# Shaping a minibinder for a GIY-YIG domain protein

A tyrosine, flanked by a histidine and several lysines, is the landmark of a patch of helix and loop on the target, a GIY-YIG domain-containing protein from the Terrabacteria group. The binder is a 68-residue miniprotein. Every structure and every statement about binding here comes from computational prediction, not measurement.

Target sequence: MDYSKEISKLIVELSEKIGKPLTSDDFYIQYQSLGHKPMPLPKDKIAVYTFVYMGQFLKIGQANSKSKARYQSHHYYIKSGKSTLANSLLKDKTMSTIVDSNNITQWIKVNCERFDVIMDAKLGKLTLNFIEGILHYKFNPKFEG

Starting binder: MENYSKKEKIENKKEALKELKEAKKIYKNNPGLKDIFKELQEDYASIVGLPSGLDYEELVKRLEEAIK

This is the structural model for those sequences.
Amino acid sequence: MDYSKEISKLIVELSEKIGKPLTSDDFYIQYQSLGHKPMPLPKDKIAVYTFVYMGQFLKIGQANSKSKARYQSHHYYIKSGKSTLANSLLKDKTMSTIVDSNNITQWIKVNCERFDVIMDAKLGKLTLNFIEGILHYKFNPKFEG
Amino acid sequence: MENYSKKEKIENKKEALKELKEAKKIYKNNPGLKDIFKELQEDYASIVGLPSGLDYEELVKRLEEAIK
Repeated sequence: MDYSKEISKLIVELSEKIGKPLTSDDFYIQYQSLGHKPMPLPKDKIAVYTFVYMGQFLKIGQANSKSKARYQSHHYYIKSGKSTLANSLLKDKTMSTIVDSNNITQWIKVNCERFDVIMDAKLGKLTLNFIEGILHYKFNPKFEG
Repeated sequence: MENYSKKEKIENKKEALKELKEAKKIYKNNPGLKDIFKELQEDYASIVGLPSGLDYEELVKRLEEAIK
């Protein structure tokens, strides 16, 4: 399923309805396919990132210039005391026959798509929170955290 | 150098150093995860603008020097 058009439409339509319009000139959707190599957050950009497995949103979060690793790296790795995507998948009983600590990092790259909303950092934290909230509410990711 | 941009670069380096040391505790003692730990190191080198191919000790050394 191509979520890029749906995500763009939601952002444009909802921002317009509340009186603070965003247009397709204010952001773009960065798609990362199955088998992707995680990309860096571009300079001077902020993002709302998503991870999708077989059409189901697993994780939605945000990153800025002070948290570039959340965009590029964190969610692919086991990390003590944190709710990374890798940790959440390993704790999920429905995934226990599919993922383990040895395969989880590669499994995410091979099996998850990403639809990341990339925008100029000047748009600021309130815009990130708004977009993250739209996507959380619309797509109800399996792991809320 | 702008205070904001320099502050962001130092914070990314501090985060990388912290994360690498924590990851070592998880990944270094598991031989099946050696290649995964190397991938993590390369991710952080990329994030902080350091060259690829540095071993763990050299990567940490450069981060510590850059933070002071």

The binder's first helix runs along the target's loops, with E8 and N12 at target S65, E19 at target K79, and I26 and Y27 at target I78. Its second helix sets I36 and L40 against the landmark, target Y77, and Y44 and I47 against target A69.

All replacements are in the binder. Each variant is built on and compared with the current lead, the best design so far, which at first is the starting binder.

## 1. E8K and E15K

What happens when two glutamates in the first helix become lysines? E8 hydrogen-bonds to target S65 and rests against target K66, while E15 only grazes target H74.

Prediction: The ranking is essentially unchanged, and the lead stays. K8 keeps the same partners, and K15 hydrogen-bonds to the backbone of target K66. Long polar side chains seem able to serve here with either charge.

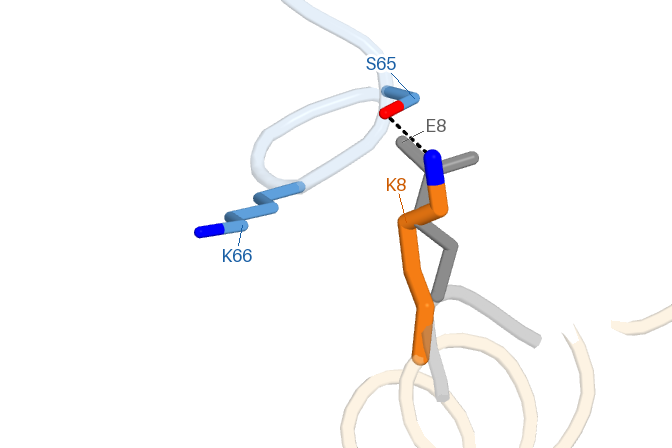
E8K beside target S65 and K66, with the old side chain gray, the new one orange and target residues blue. In every panel, a dashed line is a polar contact in that particular model; a bond that most other predictions lack is treated as absent in the text.

## 2. Y44F

What does removing a hydroxyl from the second helix do? Y44 lies against target A69 and hydrogen-bonds to target H74.

Prediction: There is no clear gain or loss, so the lead stands. F44 still covers A69, and binder E19 now hydrogen-bonds to H74, which may make the hydroxyl dispensable.

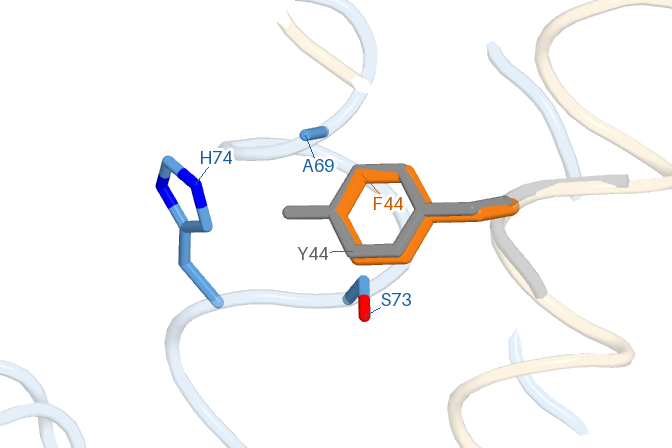
Y44F with target A69, S73 and H74.

## 3. E19S and E39R

How does the design respond if one glutamate is shortened and another reverses its charge? E19 forms a salt bridge with target K79, and E39 with target K109.

Prediction: A large predicted loss follows, with no reliable placement of the binder. Neither serine nor arginine can form a salt bridge with lysine, a plausible cause, though the two effects cannot be separated.

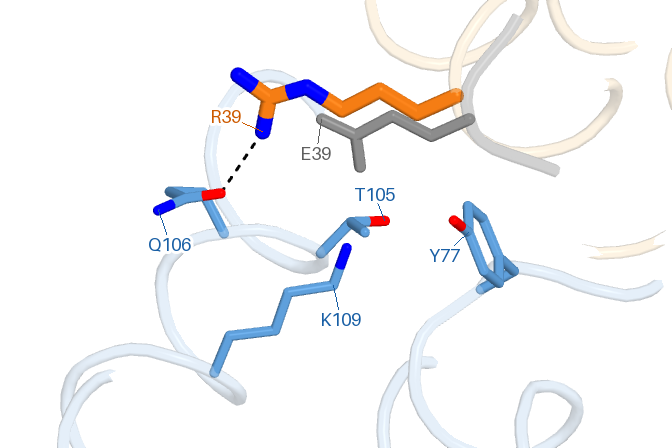
E39R with target Y77, T105, Q106 and K109.

## 4. E22Y and L33V

What about adding a ring at one position and trimming another? E22, in the first helix, has no steady partner. L33, in the connecting loop, touches target N102.

Prediction: This variant ranks far worse, and its position on the target is uncertain. Tyrosine removes a negative charge near the target's lysines and valine has less reach, but either could be responsible.

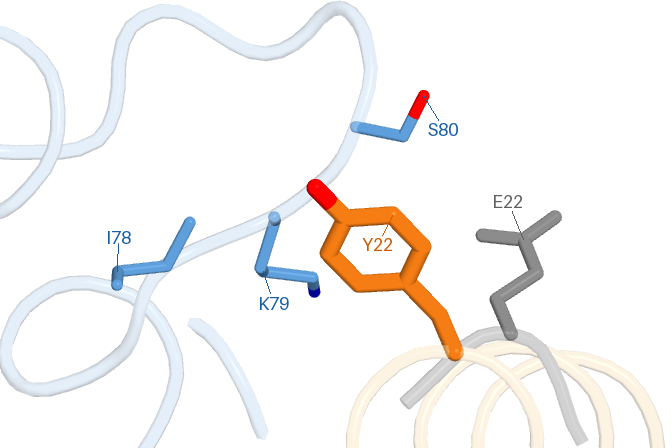
E22Y with target I78, K79 and S80.

## 5. N12S and E15F

How do serine and phenylalanine fare on neighboring turns of the first helix? N12 hydrogen-bonds to the backbone of target S65, and E15 skims target H74.

Prediction: The calculation strongly disfavors the pair and settles on no dependable arrangement. Serine may be too short to reach the loop, or phenylalanine too bulky beside it.

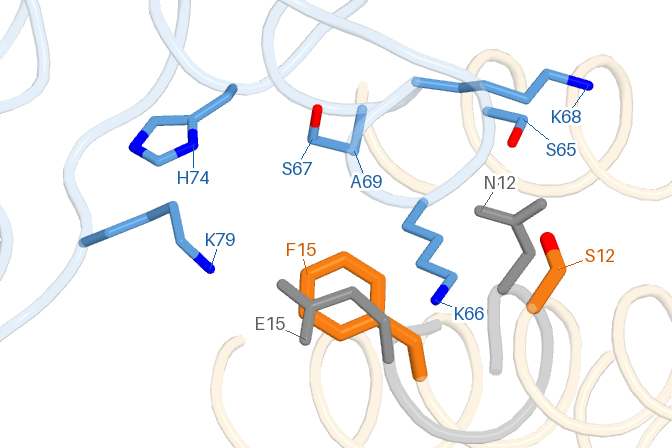
N12S and E15F with target S65 to A69, H74 and K79.

## 6. E11Y and S46G

What follows from changing two peripheral residues? E11, in the first helix, has no consistent contact, and S46, in the second, just brushes target Q72.

Prediction: The result is a large predicted loss. Y11 leans on target K66, and G46 makes no steady contact. These contacts do not explain the drop, although glycine often destabilizes helices.

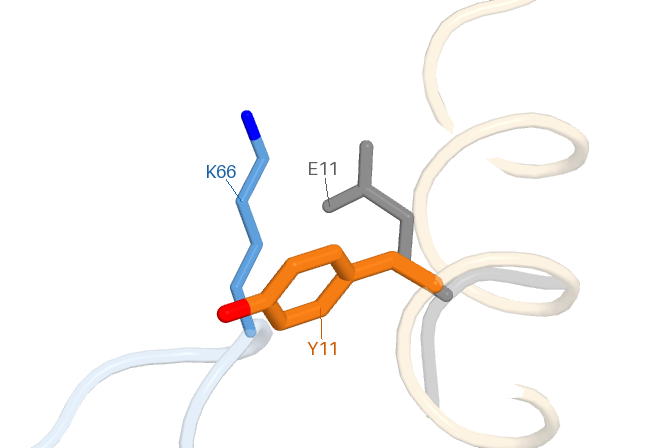
E11Y beside target K66.

## 7. D43S and S46I

What if the second helix trades an acid for serine, and a serine for isoleucine? D43 hydrogen-bonds to target S73 and Y77, while S46 sits at the edge of target Q72.

Prediction: The variant ranks much worse. S43 bonds to Q72 in place of the old partners, and I46 hardly engages Q72. The lost hydrogen bonds may matter, but neither replacement is tested alone.

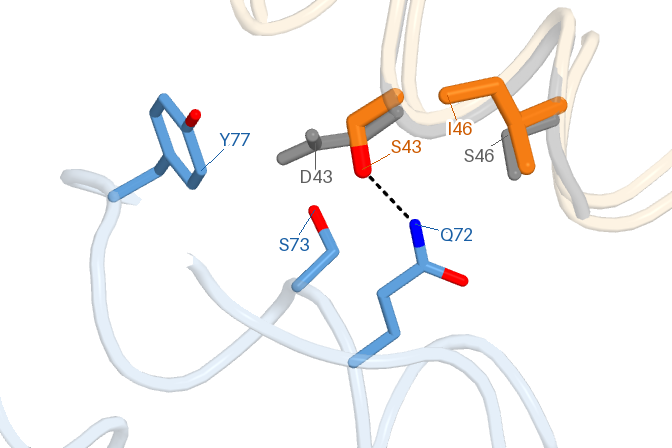
D43S and S46I with target Q72, S73 and Y77.

## 8. E19W and L33N

What do a large ring in the first helix and an amide in the loop bring? E19 pairs with target K79, and L33 lies against target N102.

Prediction: A steep predicted loss leaves the binder without a convincing placement. As in variant 3, the acid facing K79 is gone, which suggests that it matters, though both variants carry a second replacement.

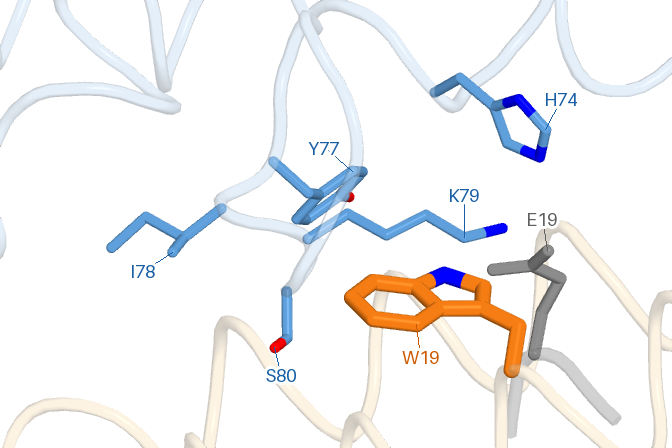
E19W with target H74 and Y77 to S80.

## 9. Y4R and Y44M

What happens when two tyrosines give way to flexible side chains? Y4, near the start of the first helix, grazes target S65. Y44 contacts target A69 and H74.

Prediction: This variant ranks better and becomes the current lead, so both replacements carry forward. R4 has no steady partner, and M44 keeps the A69 contact. Binder E11 and N12 now lie against target K66, and N12 gains a hydrogen bond to the backbone of target S67. Methionine may let the first helix settle closer, but the credit belongs to the pair.

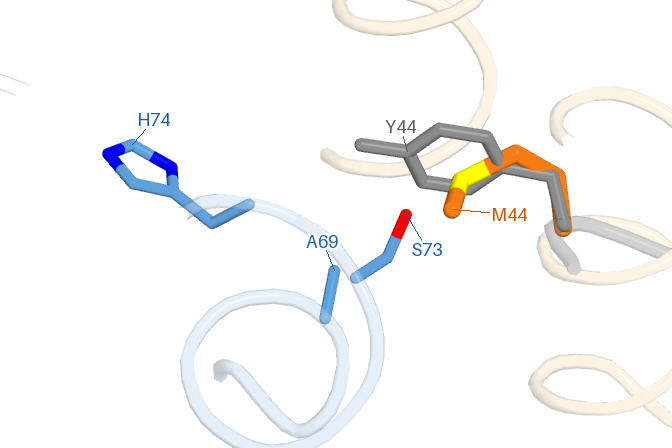
Y44M with target A69, S73 and H74.

## 10. I47L

What difference does moving a side-chain branch make? I47, in the second helix, nestles against target K68, A69 and Q72.

Prediction: The replacement is strongly disfavored. L47 keeps K68 and A69 but loses Q72, and binder N12 loses its hold on target K66 and S67. Isoleucine's shape probably helps seat both helices.

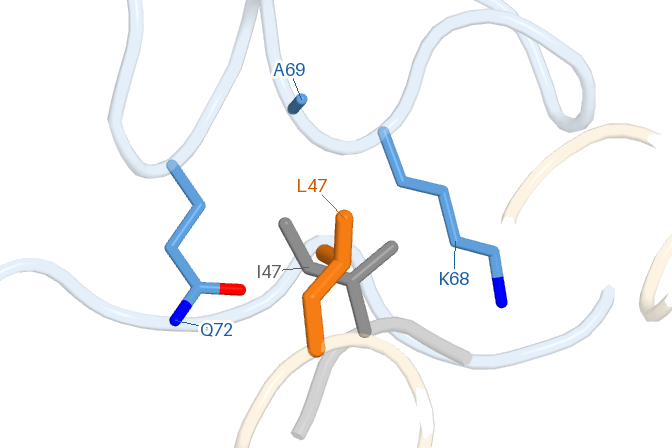
I47L with target K68, A69 and Q72.

## 11. E15Y

How does tyrosine fare at position 15? In the current lead, E15 hydrogen-bonds to target S67 and lies against it and target A69.

Prediction: The design ranks far worse, with no trustworthy binding arrangement. Flexible lysine was tolerated here in variant 1, so a rigid ring crowding the loop is a likelier cause than the lost charge alone.

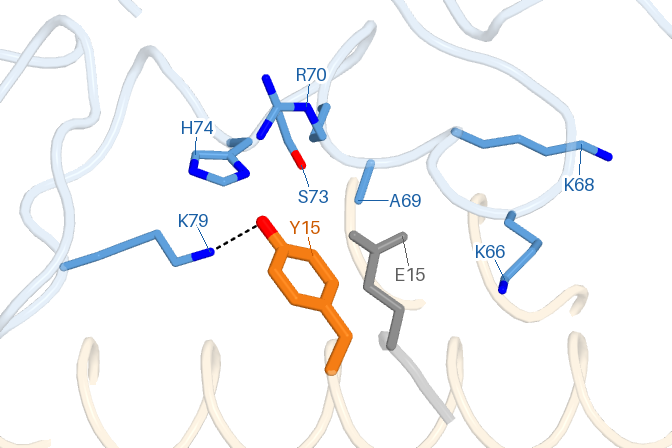
E15Y with target K66, K68, A69, R70, S73, H74 and K79.

## 12. E15A

And alanine at the same position? This removes most of the side chain that meets target S67 and A69.

Prediction: There is a predicted loss, milder than with tyrosine. A15 makes no steady contact, binder N12 loses its bond to the S67 backbone, and binder M44 leaves A69. A long polar side chain here appears to support its neighbors.

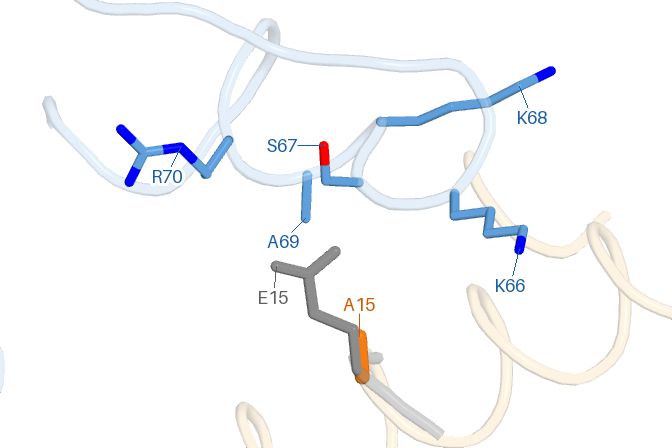
E15A with target K66 to R70.

## 13. I26S

What happens when a hydrophobic residue late in the first helix becomes small and polar? I26 rests on target I78 and K79.

Prediction: A large predicted gain makes this the current lead, and S26 carries forward. Serine touches only I78. Binder E15 gains hydrogen bonds to the backbone of target K68 and R70, and binder E19 gains one to target H74. Meanwhile, binder E22 loses a salt bridge to K79, and binder D43 its bond to target Y77. Less bulk plausibly lets the helix seat better along its length.

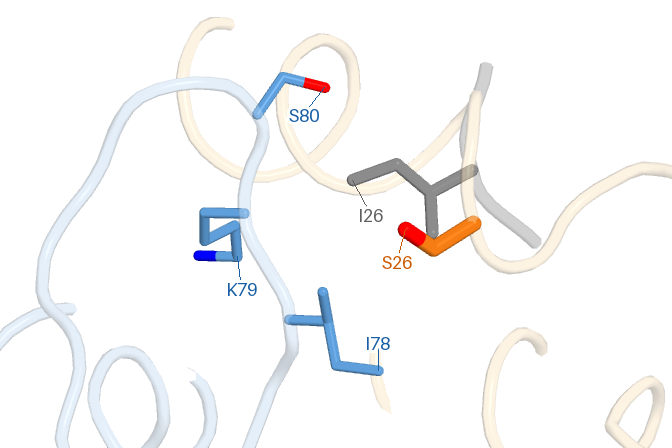
I26S with target I78, K79 and S80.

## 14. N12M

How does methionine compare with asparagine at position 12? N12 now hydrogen-bonds to the backbone of target S65, S67 and K68, and touches target K66 and K68.

Prediction: The calculation strongly disfavors it and cannot place the binder reliably. Asparagine's amide both donates and accepts hydrogen bonds, a role that methionine likely cannot fill against exposed backbone.

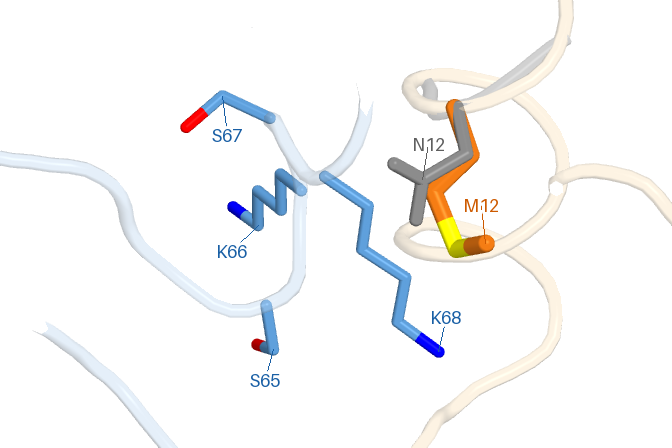
N12M overlaid on the earlier design's pose, with target S65 to K68.

## 15. E39Q and I47W

What if the second helix exchanges a charge for an amide and takes on a large ring? E39 pairs with target K109, and I47 meets target K68, A69 and Q72.

Prediction: The ranking falls sharply, and the binder's placement is uncertain. Glutamine cannot keep the salt bridge, and tryptophan may crowd a spot where even leucine was disfavored. Either could account for the result.

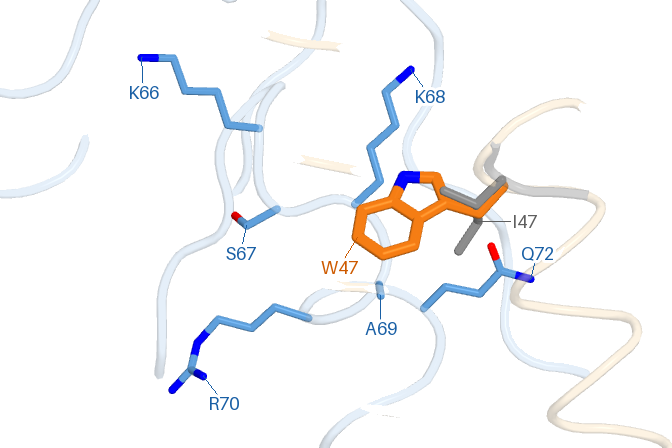
I47W overlaid on the earlier design's pose, with target K66 to R70 and Q72.

## 16. L33K

What does a positive charge do in the connecting loop? L33 sits against target N102.

Prediction: The variant ranks about level with the current lead, which is retained. K33 keeps the N102 contact and hydrogen-bonds to the backbone of target S101. Its long carbon chain probably stands in for leucine.

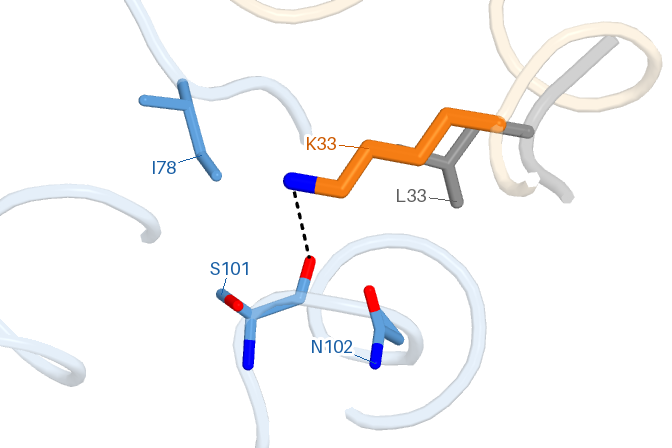
L33K with target I78, S101 and N102.

## 17. E11W and L40F

How does an aromatic replacement in each helix fare? E11 lies against target K66, and L40 against target Y77.

Prediction: The pair brings a large predicted loss. Both rings keep the old partners, but binder E15 loses its bond to the backbone of target R70. Extra bulk may shift the helices, though the contacts explain little and single out neither ring.

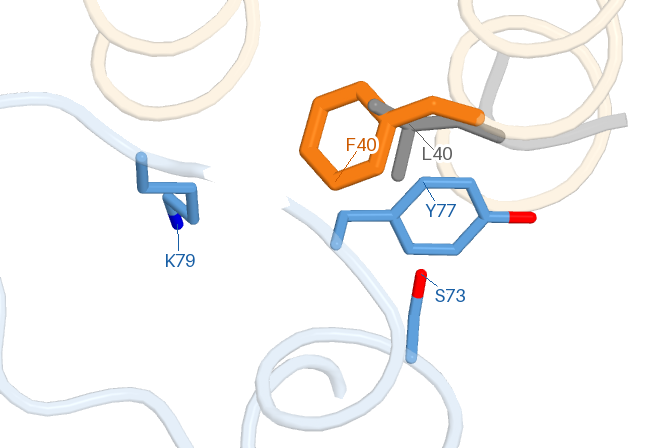
L40F with target S73, Y77 and K79.

## The resulting design

The best design overall is variant 13, carrying Y4R, Y44M and I26S. It ranks far better than the start, and its interface is predicted with confidence.

Final binder: MENRSKKEKIENKKEALKELKEAKKSYKNNPGLKDIFKELQEDMASIVGLPSGLDYEELVKRLEEAIK

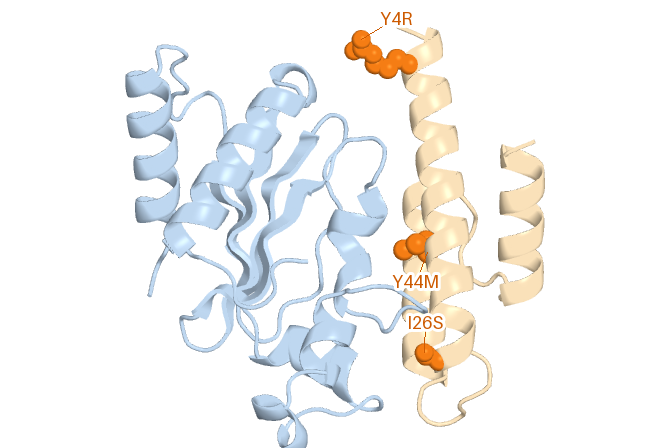
The whole final complex, with the target pale blue, the binder pale orange and side chains that differ from the start as orange spheres.

## What this target wants from a binder

The predictions favor polar side chains that reach the target's backbone from S65 to R70: asparagine at binder position 12 and a long, flexible residue such as glutamate at 15.

They also favor keeping acids opposite the target's lysines. Binder E19 pairs with target K79, E22 with K82, and E39 with K109, although none was replaced alone. Binder K7 and K18 sit near like charges, target K66 and K82, at an untested cost.

Nonpolar contact centers on target Y77, met by binder Y27, I36 and L40, and on target A69, met by binder M44 and I47. Position 47 prefers isoleucine to leucine, while 44 needs no hydroxyl. Small serine is favored over isoleucine at 26, and 33 accepts leucine or lysine.

The calculations argue against methionine at 12, tyrosine or alanine at 15, and added bulk along the interface. Every variant that puts a ring in place of a nonaromatic residue ranks far worse, though most also carry a second replacement.